An arginine on a β-strand, with lysines and another arginine nearby, marks this site on RelE, an addiction module toxin from Campylobacterota. Beside that basic patch lies a stretch of leucines and isoleucines, and an 83-residue minibinder lays its first helix across both.

The target sequence is: MKFQVVEKLLYKKAYKKLSKQYKHIDNDIDNFLNSISSKEDLGTELKSNIFKTRIKNSDKNKGKSAGYRLISYLAIVNNELQLLYIYDKSKLENLTEKEIDNLILQKID

The starting binder is: NETEEERIFRLIIRLAMRLVNIMDEIDDAFDEIEEETEEVERLRERNARIEEKYVNIAEMNAAQLREAIREVEVLLRDVRAAQ

Computed backbone of the complex, before any changes:
Amino acid sequence: MKFQVVEKLLYKKAYKKLSKQYKHIDNDIDNFLNSISSKEDLGTELKSNIFKTRIKNSDKNKGKSAGYRLISYLAIVNNELQLLYIYDKSKLENLTEKEIDNLILQKID
Amino acid sequence: NETEEERIFRLIIRLAMRLVNIMDEIDDAFDEIEEETEEVERLRERNARIEEKYVNIAEMNAAQLREAIREVEVLLRDVRAAQ
Repeated sequence: MKFQVVEKLLYKKAYKKLSKQYKHIDNDIDNFLNSISSKEDLGTELKSNIFKTRIKNSDKNKGKSAGYRLISYLAIVNNELQLLYIYDKSKLENLTEKEIDNLILQKID
Repeated sequence: NETEEERIFRLIIRLAMRLVNIMDEIDDAFDEIEEETEEVERLRERNARIEEKYVNIAEMNAAQLREAIREVEVLLRDVRAAQ
């Protein structure tokens, strides 16, 4: 399965913030994106092709459970994977939920 | 201007996120356990059954999501107590 990856504004802002902390985030995200072969590789479907994905943070000693969380939308008509938001699970759990709610409901281009 | 359908959709996404976040916390709590006792093995089996029970989160309504959240909150507490 082949996707065109589209990065949305809030994803880009969150990514830039994380890249100041984690110097290997580019490789971690690229490795994940290159590993996708099916819809199941996107992780847990929350609703209506919106997924939450665990992504390894290679700057930490722990596995995927302590790494990044990616919120994405699979726009099936265009075969696009829209990257909506990304966060570090260990740091922003409560605040991230509010921001994720707002981002998911925007449904913007 | 938000329709009732949009409000319900947002509620369901928020509940689904909360459920998955607690399941993530359970995985983290298991990762911090160094000794695999019989109690820990039973907790891992309980977690595996919960993950299978809730594999189709996207099909759940708000009431189902709230029930699932309560169940995983209890498991998280139990796993943390076993650390």

All structures and binding effects here are predicted by a model, so none should be taken as an experimental result. Each mutant makes one change to the parent, meaning the best design so far.

The first mutant is R14→Y, on the binder's first helix, where the arginine forms a salt bridge with target D101. Predicted affinity is lower, and the parent stays. The mutant cannot be placed reliably on the target, but a likely cost is the lost charge pair, which a neutral tyrosine cannot replace.

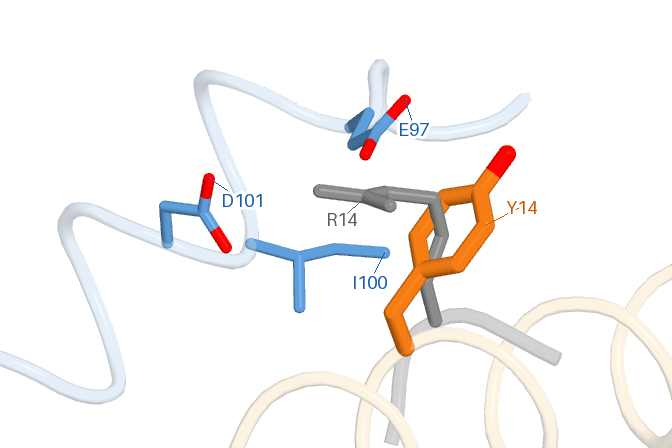
R14→Y near target E97, I100 and D101, with the old side chain in gray, the new one in orange and the target's residues in blue. Only one of the repeated predictions is pictured each time, with dashes for its possible hydrogen bonds; some don't hold up in repeat predictions, and the text doesn't count them.

E25→D shortens an acid farther along the helix, one that sits close to the like charge of target E93. The modelled interaction gets much stronger, and the change is carried forward. D25 makes a salt bridge with target K89, and binder D28 gains one with target R54. Removing a methylene probably draws the carboxylate away from a repulsive neighbour and toward an attractive one.

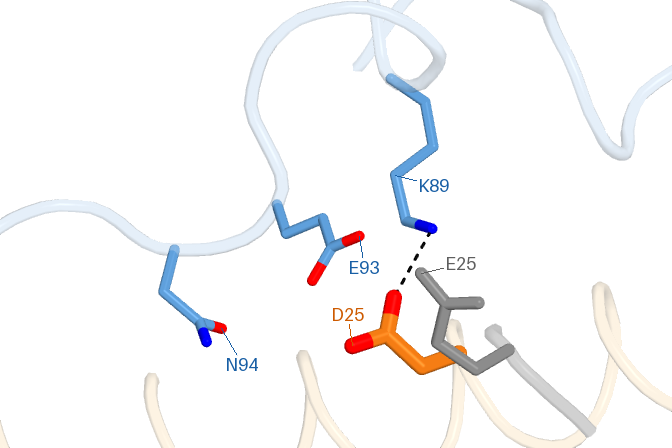
E25→D, shown with target K89, E93 and N94.

I13→L alters a residue in the helix's nonpolar stretch that lies against target K47, I50 and I104. This mutant is a better predicted binder and becomes the parent. L13 still reaches I50 and I104 but trades K47 for target L46. With its branch one carbon farther from the backbone, leucine may fit this hydrophobic surface better, and it is generally the better helix former too.

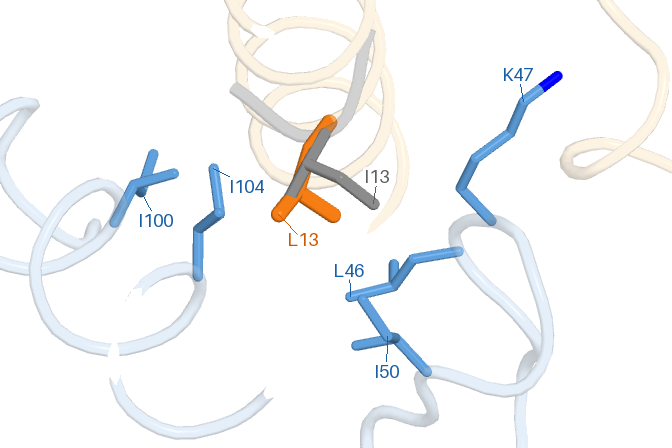
I13→L among target L46, K47, I50 and I104.

Near the start of the helix, F9→L replaces a ring that rests on target K47. The change is predicted to be very harmful. L9 holds no consistent contact with the target, which suggests that leucine lacks the reach or the flat face needed to cover the lysine's hydrocarbon stem.

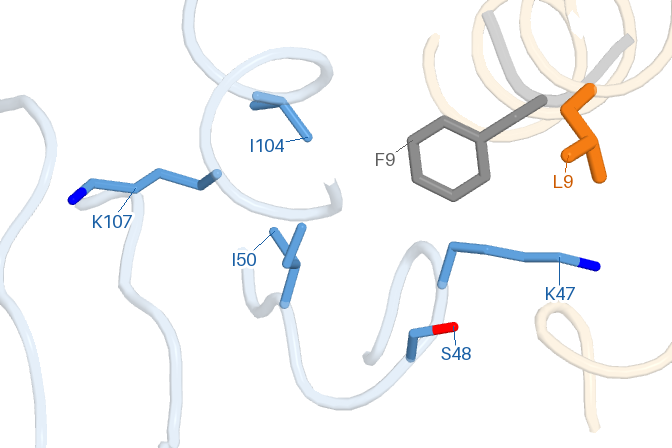
F9→L beside target K47, S48 and I50.

A16→M puts a long, flexible side chain where a methyl group meets target L46. It scores far below the parent, and no dependable binding arrangement emerges. The helix probably passes so close to L46 that extra bulk has nowhere to go. An alanine at an interface does not always mark a hole waiting to be filled.

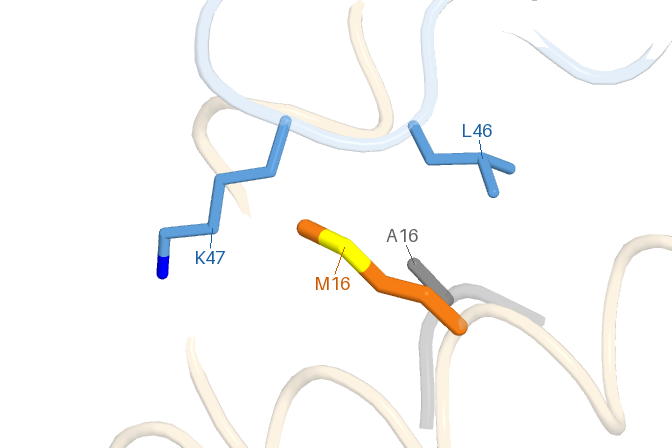
A16→M opposite target L46 and K47.

M17→D brings a charge to a mid-helix position that touches target L46, I71 and L95. The modelled interaction gets weaker. D17 pairs with target K52, stays against L95 and hydrogen-bonds to its backbone, while binder D28 gains a hydrogen bond to target S65. However, the contacts with L46 and I71 go, binder V20 and D24 both lose K52, and D28 loses its bridge to target K89. The new acid seems to compete for a lysine already in use while giving up hydrophobic packing.

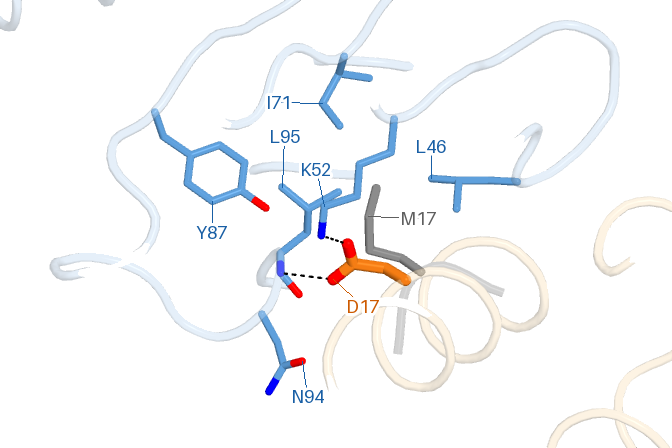
M17→D with target L46, K52, I71 and L95.

F9→M swaps the ring lying on target K47 for an unbranched side chain. Predicted affinity is much lower. M9 still touches K47, so the contacts alone do not explain the drop. Taken with the leucine result, it suggests that a broad, rigid aromatic face supplies something here that hydrophobicity alone does not.

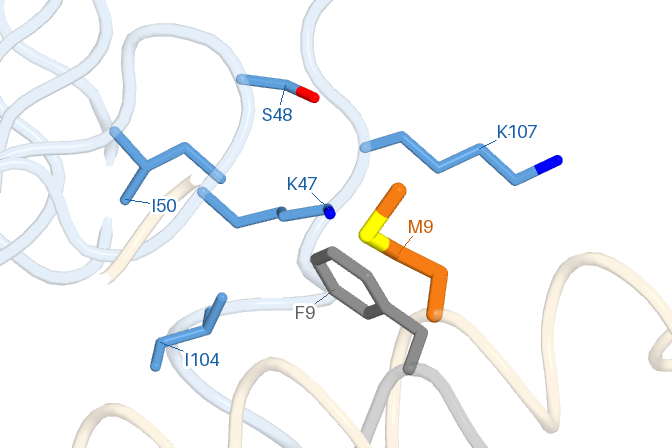
F9→M near target K47, S48 and I50.

D28→M removes an acid, late in the first helix, that forms salt bridges with target R54, R69 and K89 and leans on target S65. The change is predicted to be helpful, so it joins D25 and L13 in the parent. M28 lies against S65 and K89, and the binder shifts on the target. Binder L13 and R14 now reach target L105 and binder M17 reaches target D101, while L13 leaves target I104 and M17 leaves target I71. Exposed salt bridges often yield little once the cost of shedding water is paid, so nonpolar packing may be worth more here, though the gain could also come from the new seating.

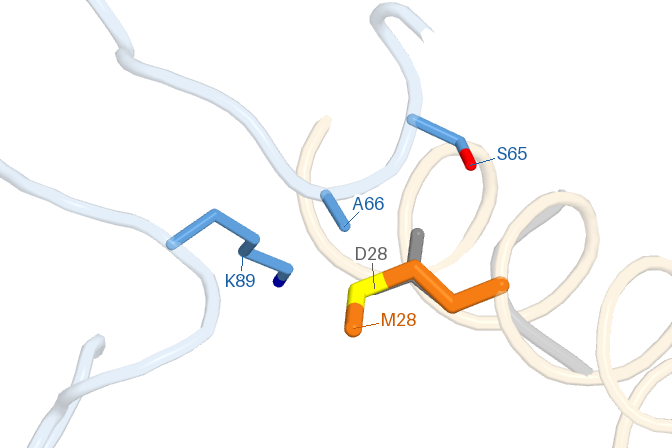
D28→M with target S65, A66 and K89, the old binder laid onto the new pose.

M28→E puts an acid of similar length in place of the methionine touching target S65 and K89. The result is a poorer predicted binder, and M28 stays. E28 bridges to K89, but the contacts with target L105 and D101 that came with methionine disappear. Binder L13 returns to target I104, joined by binder R10, and M17 returns to target I71. That reversal supports the idea that position 28 influences how the whole helix sits.

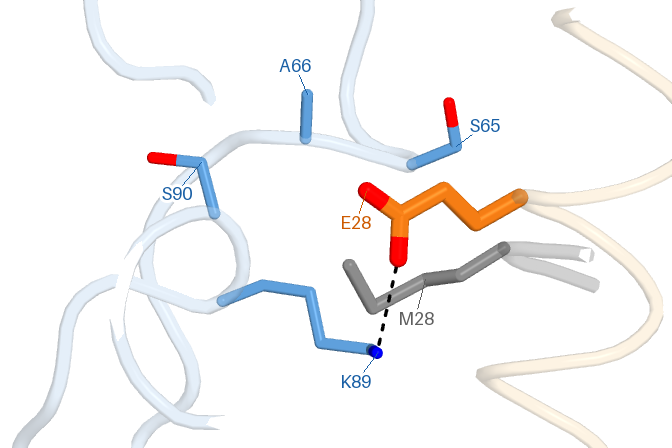
M28→E alongside target S65, A66, K89 and S90.

D24→W changes the helix residue facing the basic patch. The aspartate forms salt bridges with target K52, R54 and R69, touches target K89 and lies near the like charge of target E97. Predicted affinity is far lower with tryptophan, and the model finds no convincing placement for the binder. A large neutral ring cannot balance those clustered positive charges, and it may crowd them as well.

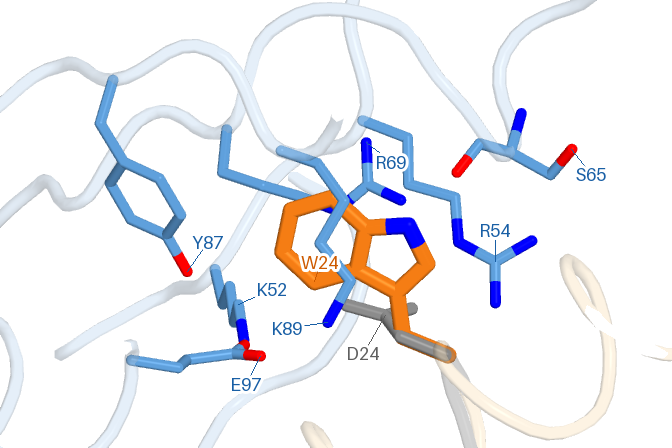
D24→W with target K52, R54, R69 and K89, the mutant laid onto the parent's pose.

A58→S adds a hydroxyl in a binder loop, where alanine touches target E45 and makes a backbone hydrogen bond to target K47. The change is predicted to be harmless but brings no clear gain, so the parent keeps alanine. S58 preserves both interactions, and binder M28 picks up a contact with target A66. A hydrogen bond made through the backbone can presumably survive with either small side chain.

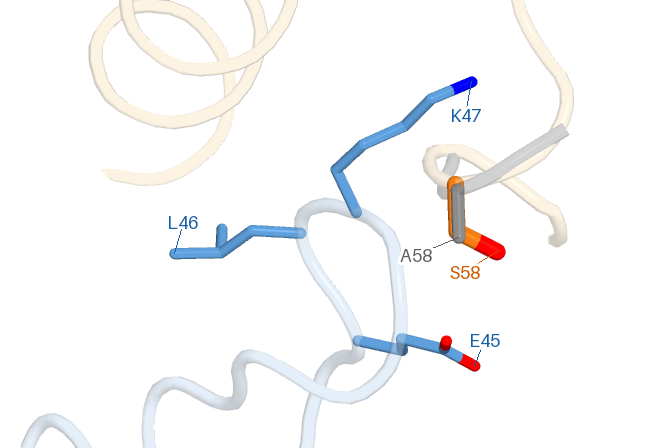
A58→S next to target E45, L46 and K47.

Next door in the loop, I57→N replaces a side chain that only grazes target T44, E45 and L46. The modelled interaction gets far weaker, with no trustworthy bound structure. Such light contacts do not account for so large a loss. One possibility is that the isoleucine helps hold the binder's own loop in shape, positioning A58 against the target strand.

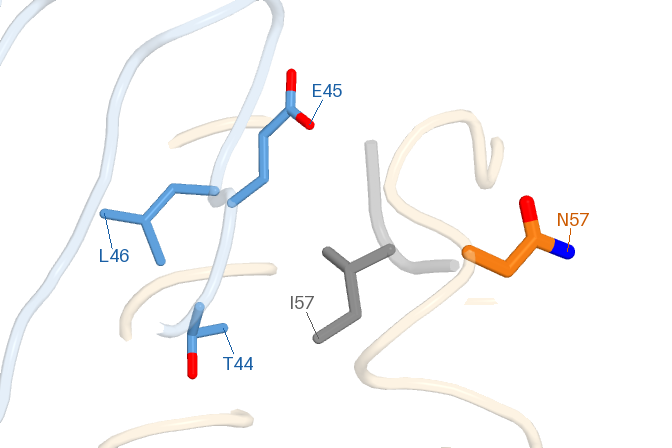
I57→N by target T44, E45 and L46.

Back on the first helix, M23→F puts a ring at a position that merely brushes target R54. This mutant scores below the parent. F23 is just as marginal a contact, but other things move: binder F9 gains target I50 and binder R10 pairs with target D101, while binder L13 and R14 lose target L105 and M17 loses D101. The stiffer side chain may disturb the binder's own packing and so alter how the helix sits.

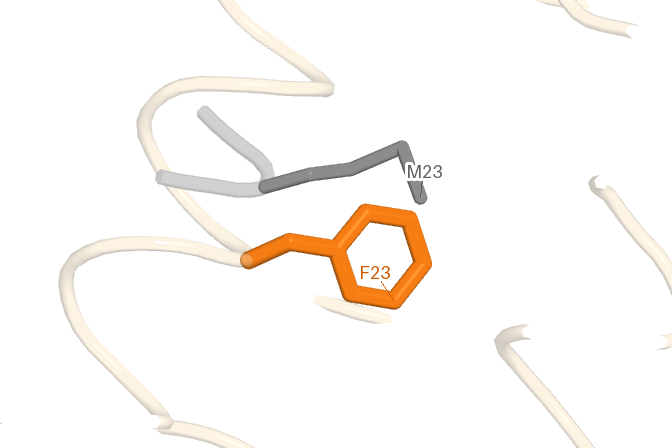
M23→F, with no target residue close enough to be drawn.

D27→E lengthens a helix acid that lies against target R54 and forms a salt bridge with it. Predicted affinity is lower. E27 keeps the bridge but loses the close packing. Binder M17 also loses target L105, and binder N21 its hydrogen bond to target D101, although binder D24 is no longer near target E97. The shorter acid appears to suit the distance to R54 better.

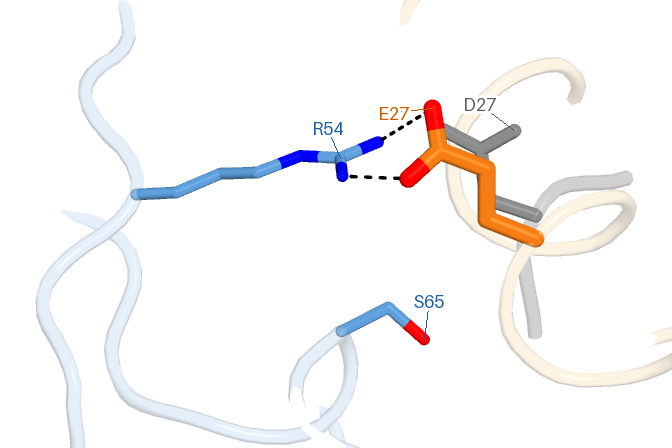
D27→E with target R54 and S65.

A16→L sets a branched hydrophobic side chain where alanine meets target L46. It makes a much poorer predicted binder, whose position on the target is left uncertain. Since methionine fares similarly, the simplest reading is lack of room, whatever the shape of the larger residue.

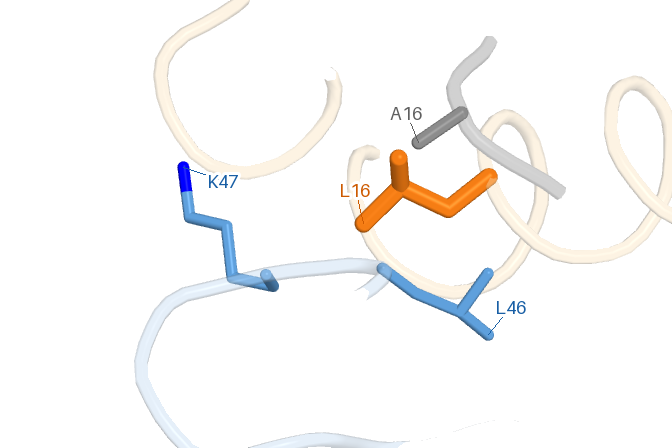
A16→L facing target L46 and K47.

D24→N turns the carboxylate that pairs with target K52, R54 and R69 into an amide of nearly the same size. This is predicted to be very harmful, and no reliable complex results. Asparagine separates charge from bulk in a way tryptophan cannot. Both remove the negative charge and both do badly, so the charge is probably what the patch needs.

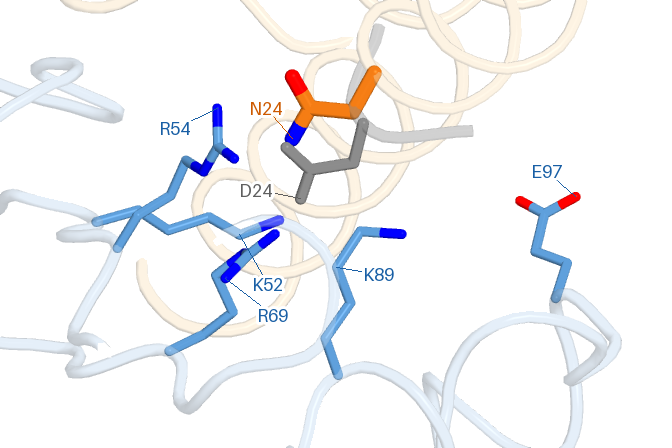
D24→N amid target K52, R54, R69, K89 and E97.

I12→N makes a polar residue of an isoleucine, early in the helix, that rests against target K47. The modelled interaction gets weaker. N12 hardly reaches the lysine, and although binder A58 now presses against K47, that apparently does not make up for the lost nonpolar cover.

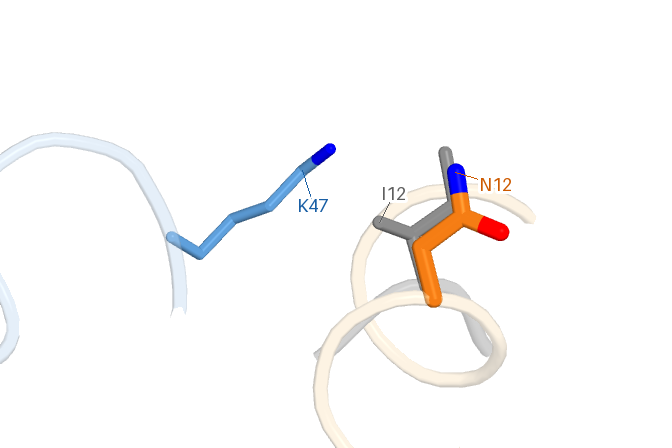
I12→N beside target K47.

I12→T keeps the β-branch of the isoleucine lying on target K47, in a smaller side chain with a hydroxyl. It scores below the parent. T12 both touches K47 and hydrogen-bonds to it, and binder L13 and A58 gain contact with it too. Farther along, though, binder R14 and M17 lose target L105, and N21 loses its hydrogen bond to target D101. Both polar replacements suggest that covering the lysine's stem with hydrocarbon is worth more than offering it a polar partner.

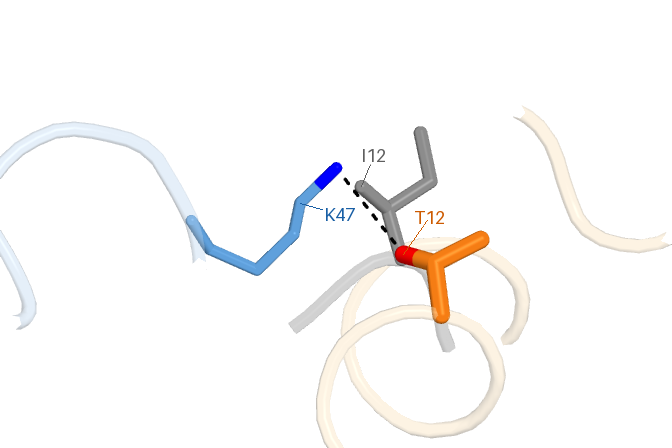
I12→T beside target K47.

The best design overall carries E25→D, I13→L and D28→M. It is a far better predicted binder than the start, and its interface is modelled with confidence.

Its sequence is: NETEEERIFRLILRLAMRLVNIMDDIDMAFDEIEEETEEVERLRERNARIEEKYVNIAEMNAAQLREAIREVEVLLRDVRAAQ

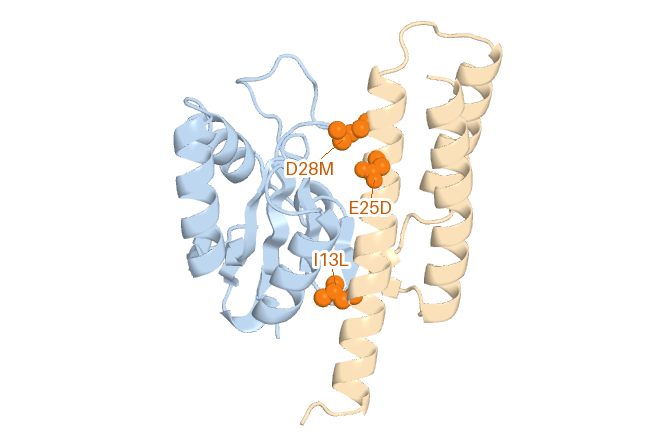
The whole final complex, with the target in pale blue, the binder in pale orange and the side chains that differ from the start as orange spheres.

For this target, the predictions favor a helix that is acidic where it crosses the basic patch and nonpolar where it crosses the leucines and isoleucines. On the acidic side, they favor a negative charge at binder position 24, facing target K52, R54 and R69. Aspartate does better than glutamate at 25 and 27, which pair with target K89 and R54 respectively. The preference for acids stops at 28, where methionine against target S65 and K89 outranks either one.

On the nonpolar side, they favor the binder's aromatic F9 and aliphatic I12 over target K47, its L13 and M17 against the surface around target L46 and L105, and a small A16 where the helix passes L46. Binder I57 and M23 are best kept despite their faint contact with the target, while position 58 accepts alanine or serine. The things to avoid are bulk at 16, a neutral residue at 24, loss of the ring at 9, and polar replacements at 12, 17 or 57, even when they offer a new hydrogen bond or salt bridge.